# Designing a minibinder against the ribonuclease P protein

This site on the ribonuclease P protein component from Cyclobacterium mixes hydrophobic side chains with polar groups and flexible, positively charged lysines and arginines. The problem for a 63-residue helical minibinder is to cover such a surface while compensating for the water it displaces.

Target sequence: MRNCKFSKDERLHSKKSIKELFDKGSSFFLYPFKVICLDQEAAAENQILVSVSKRKLRKAVHRNYIKRRVKEAYRLNKFLLEEPGVTKKLIALVYVSQELMGYHKIEPKVKKILQKIPKAKFPKNE

Starting binder: EEEEEEEFIRAILKFFLRTIKEFGISIGDAKDLTLDILENIDEADEETEKLVEKVFKEVVKSL

The predicted pose of the binder on its target:
Amino acid sequence: MRNCKFSKDERLHSKKSIKELFDKGSSFFLYPFKVICLDQEAAAENQILVSVSKRKLRKAVHRNYIKRRVKEAYRLNKFLLEEPGVTKKLIALVYVSQELMGYHKIEPKVKKILQKIPKAKFPKNE
Amino acid sequence: EEEEEEEFIRAILKFFLRTIKEFGISIGDAKDLTLDILENIDEADEETEKLVEKVFKEVVKSL
């Protein structure tokens, strides 16, 4: 059974963890997101933050709309990160588009990001 | 602690400022995204906004 809850413990809010993510994390771009990710073996849960540039979407209501839709897409697709053997992650999703995208555009992009994250963090295949 | 908060803000600002050319974000985006992250964790207040401004100026000058 898929766990579709998005609990407080899955929200990245620790300043120490956020610092480590931005100091040490690997990043990639998958329009409309810049993604920063770091393996966190000691973590009990994957942790995510979503940030939206004020210069891309000047109205707070639009930024909050995007944040809500991204968090919904994450909640429904995070099972892709919760498979056995996959290390817990710290993740930042930074929205850099000026487009006020609807859920139908956001969800496939978030899903594709979550599919890529486990593969991008396993350099053993190199 | 204040030292821990400054270091966390500095890490975020350095990351965004390092990548401004790569994705067409501005120097102003770096500050705005940092403030947005602080808001997301309920740390946005007048004191932290002043700290972000202070660190932002320091990092920009060091570039």

Every structure and binding outcome described here comes from computation, not measurement. Each mutant is compared with its parent, the best design so far. Changes are always in the binder, and the residues they touch belong to the target.

## 1. Phe15→His

Phe15, in the first helix, rests against target Phe22, Ser27, Lys34 and Ile36. In the Phe15→His mutant, the binder's predicted hold is stronger, and this becomes the parent. Histidine gives up Ser27, keeps the other contacts and hydrogen-bonds to Lys34. A polar ring probably suits this partly charged patch.

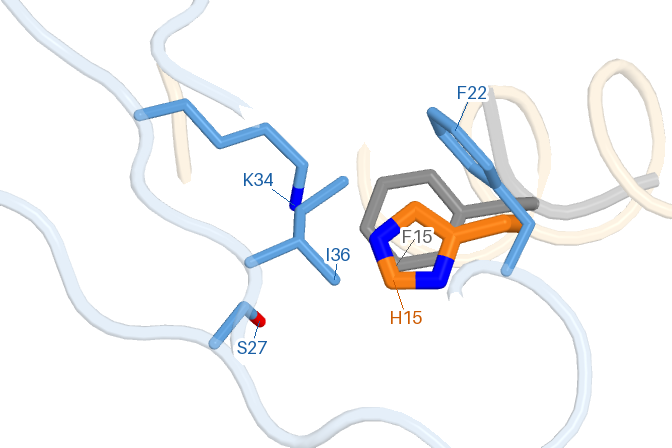
Phe15→His, with the old side chain gray, the new one orange, and target Phe22, Ser27, Lys34 and Ile36 blue. In every panel, a dashed line is a polar contact in that particular model; the text goes by what most predictions agree on, which may be fewer bonds.

## 2. Leu33→Asp

Leu33, in the second helix, lies against target Ser51, Val52, Ser53 and Val94. Predicted binding under Leu33→Asp is impaired. Aspartate trades all that packing for a salt bridge with Arg55, which apparently cannot repay the loss of hydrophobic cover.

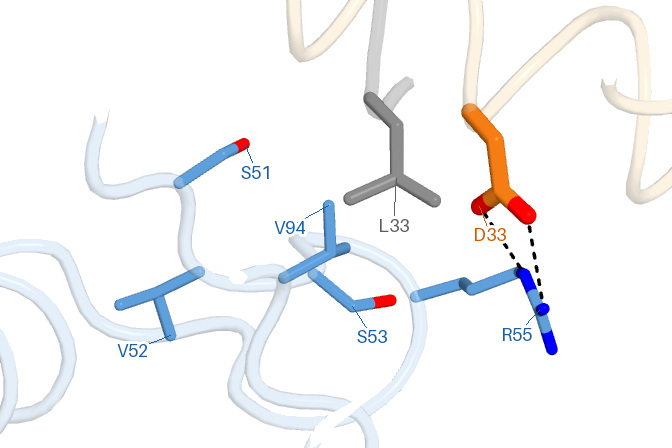
Leu33→Asp beside target Ser51, Val52, Ser53, Arg55 and Val94.

## 3. Leu33→Met

Methionine replaces the same leucine over target Ser51, Val52, Ser53 and Val94. According to the prediction, this mutant binds far worse than the parent. Methionine keeps Ser53 and Val94 and reaches Val96, but leaves Ser51 and Val52. Hydrophobicity alone seems insufficient, and leucine's branched shape probably matters.

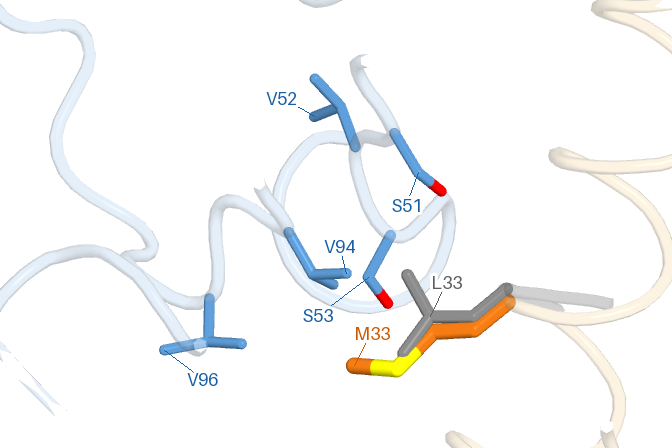
Leu33→Met beside target Ser51, Val52, Ser53, Val94 and Val96.

## 4. Asp36→Glu

Asp36, in the second helix, hydrogen-bonds to target Ser51 and the Val52 backbone and forms a salt bridge with Lys67. Asp36→Glu is predicted to weaken binding. Glutamate pairs with both Arg63 and Lys67 and still touches Ser51, but loses the hydrogen bonds. The longer chain likely carries its carboxylate out of position.

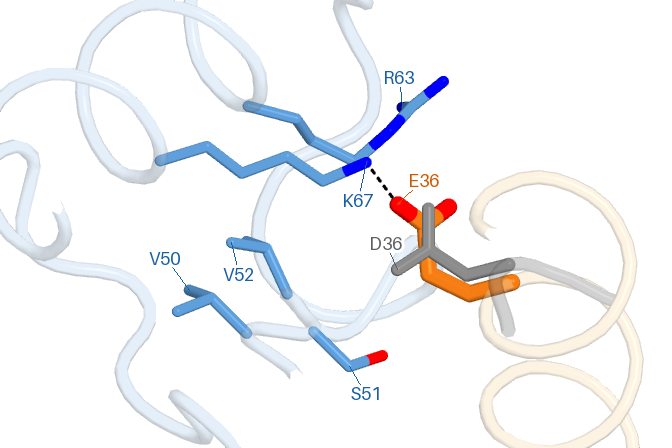
Asp36→Glu with target Val50, Ser51, Val52, Arg63 and Lys67.

## 5. Phe8→Tyr/Leu33→Gln

Phe8, in the first helix, touches target Lys15 and Ile18, while Leu33 covers Ser51 through Ser53 and Val94. The computed effect of the pair is detrimental. Tyrosine exchanges Ile18 for Lys19, and glutamine hydrogen-bonds to Ser51 but leaves Val52. Both shed hydrophobic contact, so either could be responsible.

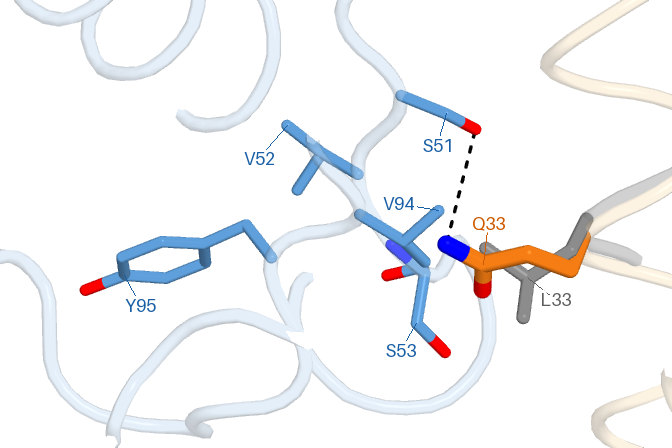
Leu33→Gln with target Ser51, Val52, Ser53, Val94 and Tyr95.

## 6. Ile12→Phe/Asn40→Tyr

Ile12, in the first helix, meets target Ile18 and Phe22; Asn40, in the second, hydrogen-bonds to Lys67 and the Val50 backbone. The modelled mutant engages the target far less strongly than the parent. Phenylalanine keeps isoleucine's partners, whereas tyrosine switches to Ile18, Leu49 and a hydrogen bond with the Leu12 backbone. Losing asparagine's bonds is a plausible cause, though bulk at either position may contribute.

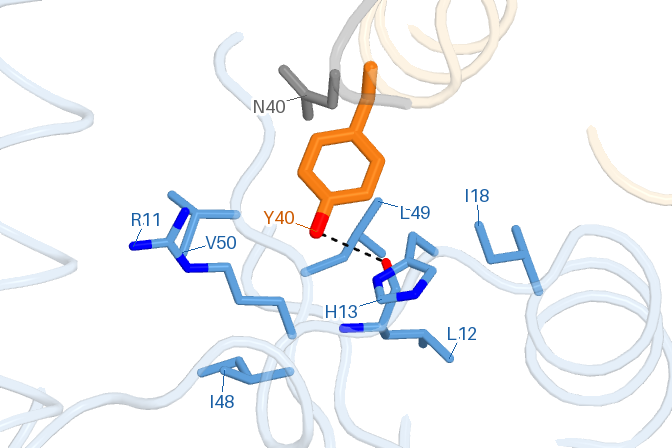
Asn40→Tyr among target residues including Leu12, Ile18, Leu49 and Val50.

## 7. Thr48→Ser

Thr48, in the third helix, has no lasting contact with the target. In the Thr48→Ser mutant, the predicted hold is essentially unchanged, and the parent stays. Serine also finds no partner, which probably explains the indifference.

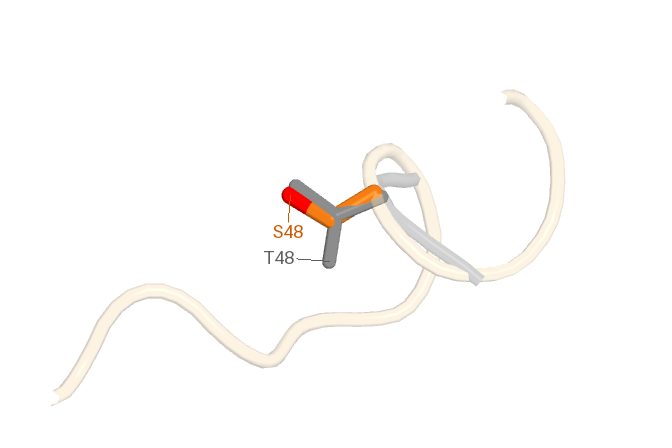
Thr48→Ser, with no target residue near enough to draw.

## 8. Glu5→Ile/Asp36→Trp

Glu5, in the first helix, forms a salt bridge with target Lys15, and Asp36 bonds to Ser51, Val52 and Lys67. Computed binding under these changes is severely impaired. Isoleucine still touches Lys15. Tryptophan lies against Ser51 and Arg63 and hydrogen-bonds to the Val50 backbone. The loss of aspartate's network is the likelier cause, although neither change is tested alone.

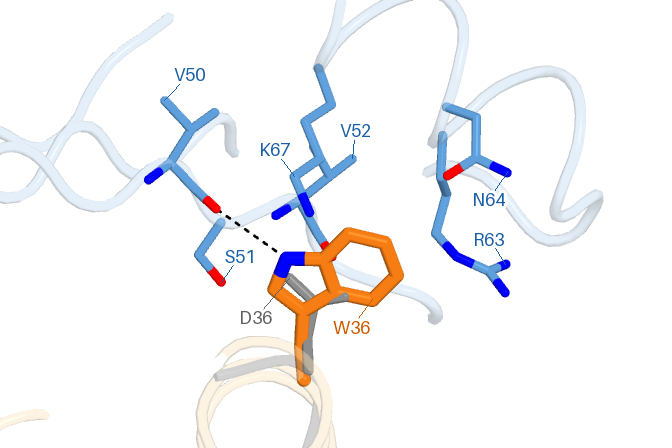
Asp36→Trp with target Val50, Ser51, Val52, Arg63, Asn64 and Lys67.

## 9. Glu43→Asn

Glu43, in the loop after the second helix, leans on target Lys15 and pairs with its charge. According to the prediction, Glu43→Asn binds worse than the parent. Asparagine makes no persistent contact. Binder Asp42 picks up a salt bridge to Lys15, but apparently does not make up for the glutamate.

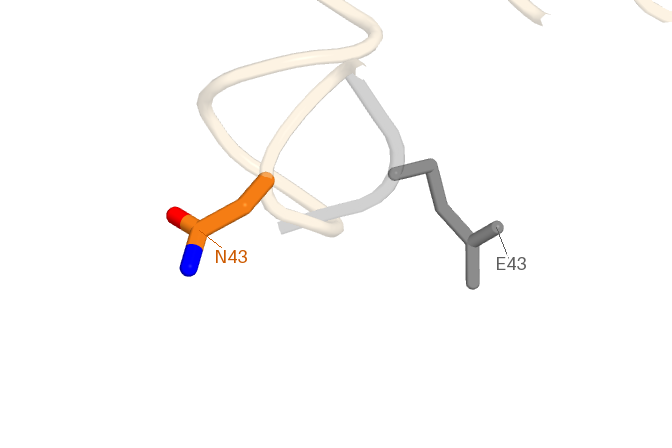
Glu43→Asn, with the old binder laid onto the new pose and no target residue near enough to draw.

## 10. Glu5→Met

Glu5 both lies along target Lys15 and forms a salt bridge with it. Glu5→Met is predicted to strengthen binding, and the change is carried forward. Methionine keeps the packing without the charge pair. It may suit lysine's hydrocarbon stem, but the contacts do not really explain the gain.

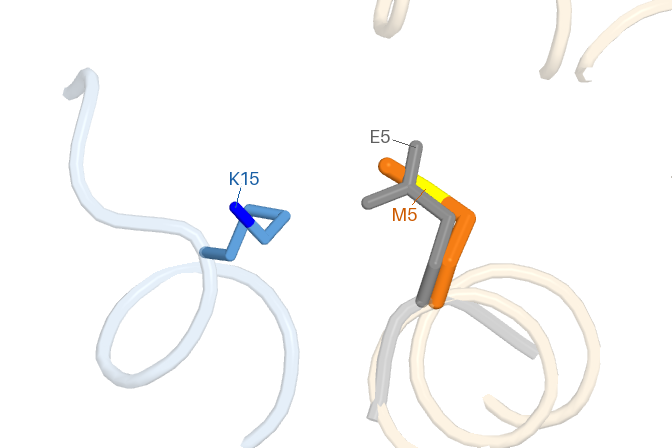
Glu5→Met beside target Lys15.

## 11. Phe8→Met/Asp32→Glu

Phe8 touches target Lys15 and Ile18. Asp32, in the second helix, touches Ser53 and holds Arg55 through a salt bridge and a hydrogen bond to its backbone. The predicted effect is favorable, and this mutant becomes the parent. Methionine keeps phenylalanine's partners, glutamate lies along Ser53, Lys54 and Arg55 without aspartate's bonds, and binder Ile12 regains target Ile18. Better packing may be the reason, but neither change can be credited alone.

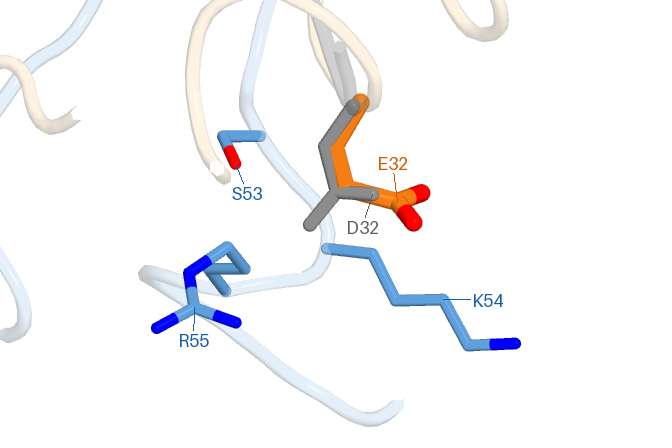
Asp32→Glu with target Ser53, Lys54 and Arg55.

## 12. Phe16→Ile

Phe16, in the first helix, spans target Phe22 and Val94. The modelled Phe16→Ile mutant engages the target less strongly than the parent. Isoleucine has no stable target contact, probably because it lacks the ring's reach.

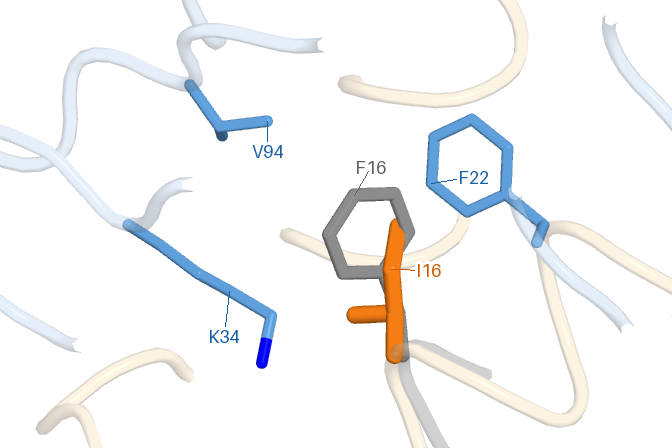
Phe16→Ile with target Phe22, Lys34 and Val94.

## 13. Ile12→Met

Ile12 sits against target Ile18 and Phe22. In the Ile12→Met mutant, the computed hold is about the same, and isoleucine stays. Methionine meets the same partners, suggesting some freedom of shape at this hydrophobic position.

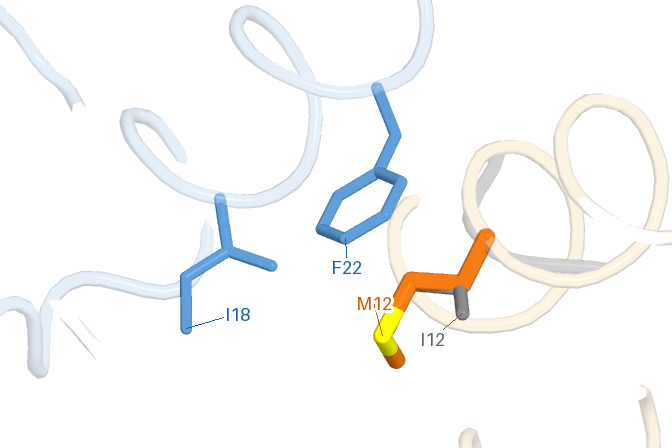
Ile12→Met with target Ile18 and Phe22.

## 14. Thr48→Ser/Lys54→Asp

Binder Thr48 and Lys54 lie in the third helix, and neither consistently touches the target. Predicted binding under these changes is roughly preserved, and neither is kept. The new residues also lack partners, so extra negative charge away from the interface seems to offer little.

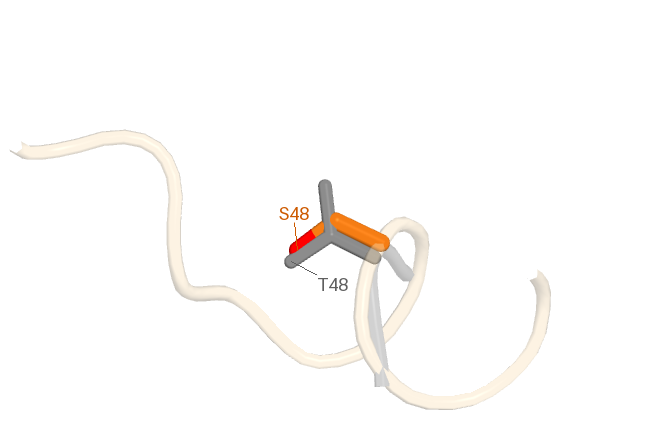
Thr48→Ser, with no target residue within drawing range.

## 15. Asp36→Ser

Asp36 links target Ser51, the Val52 backbone and Lys67. According to the prediction, Asp36→Ser binds far worse than the parent. Serine retains only the hydrogen bond to Ser51. Alongside the glutamate and tryptophan mutants, this suggests that both charge and length matter here.

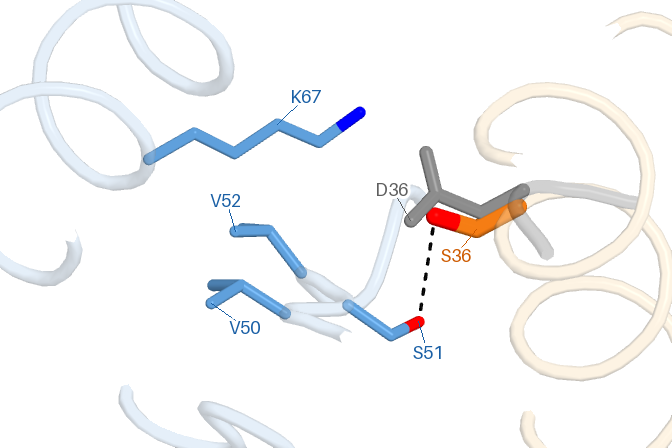
Asp36→Ser with target Val50, Ser51, Val52 and Lys67.

## 16. Phe23→Leu/Leu33→Asp

Phe23, in the loop after the first helix, touches target Phe29, while Leu33 covers Ser51 through Ser53 and Val94. Together the changes are predicted to weaken binding greatly. The new leucine touches Phe29 and Lys34; aspartate bonds to Ser53 and Arg55 but loses the old packing. Aspartate probably contributes, as it was harmful alone in an earlier parent, but the share of Phe23→Leu is unresolved.

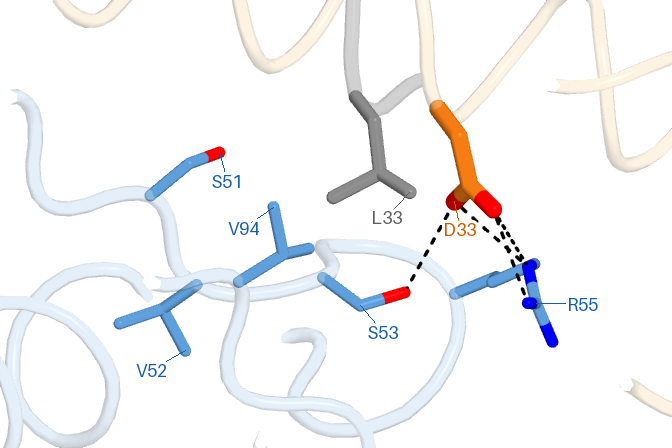
Leu33→Asp with target Ser51, Val52, Ser53, Arg55 and Val94.

## 17. Ala11→Ser

Ala11, in the first helix, rests against target Lys19. The computed effect of Ala11→Ser is about neutral, and alanine stays. Serine keeps that contact and adds a hydrogen bond to Asp23, which may merely replace one with water.

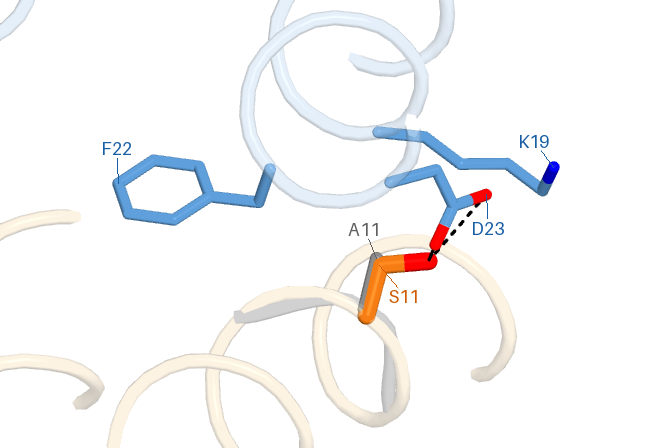
Ala11→Ser with target Lys19, Phe22 and Asp23.

## 18. Ala44→Leu

Ala44, in the loop before the third helix, has no regular target partner. The modelled Ala44→Leu mutant engages the target about as strongly as the parent and is not kept. Leucine gains no lasting contact, so its extra surface presumably goes unused.

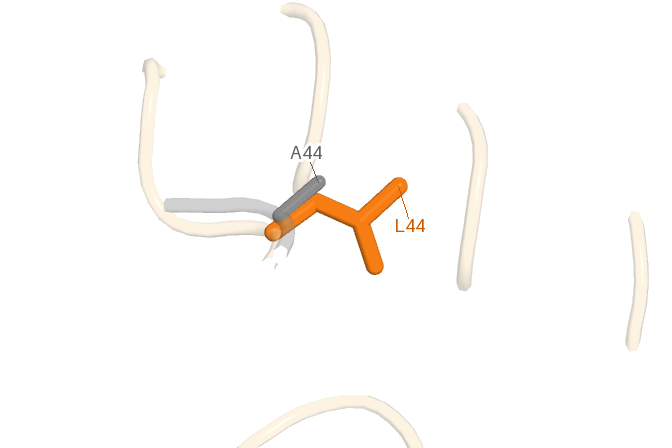
Ala44→Leu, with no target residue close enough to show.

## What the target asks of a binder

The best design is mutant 11, which carries Glu5→Met/Phe8→Met/Phe15→His/Asp32→Glu. It is predicted to bind far better than the starting binder, and its interface is modelled with confidence.

Final binder: EEEEMEEMIRAILKHFLRTIKEFGISIGDAKELTLDILENIDEADEETEKLVEKVFKEVVKSL

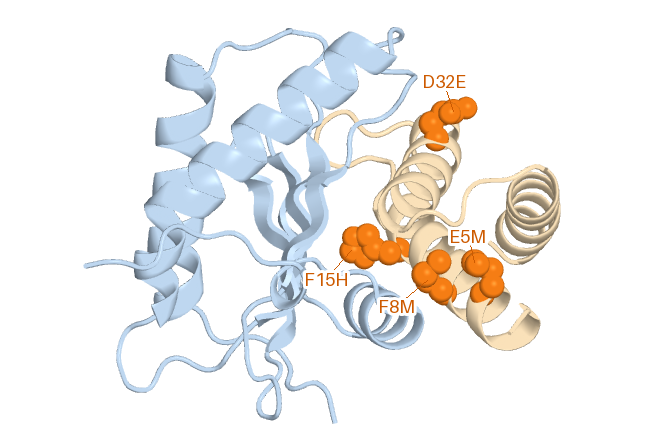
The final complex, with the target pale blue, the binder pale orange and the side chains that differ from the start as orange spheres.

In the binder's second helix, the predictions favor a precise fit: leucine at 33 against target Val52 and Val94, and aspartate at 36 to link Ser51, Val52 and Lys67. Asparagine at 40, bonded to target Val50 and Lys67, also looks worth keeping, though that evidence comes from a paired change.

In the first helix, they favor histidine at 15 beside target Lys34, phenylalanine at 16 across Phe22 and Val94, isoleucine or methionine at 12, and methionine at 5. Binder Met8 and Glu32 are supported only as a pair. In the loop, glutamate at 43 is preferred to asparagine as a partner for target Lys15.

The predictions argue against reshaping positions 33 and 36, shortening 16, or trading the packing at 33 for a salt bridge. They show little to gain from the changes tried at binder positions 44, 48 and 54, which lie outside the interface.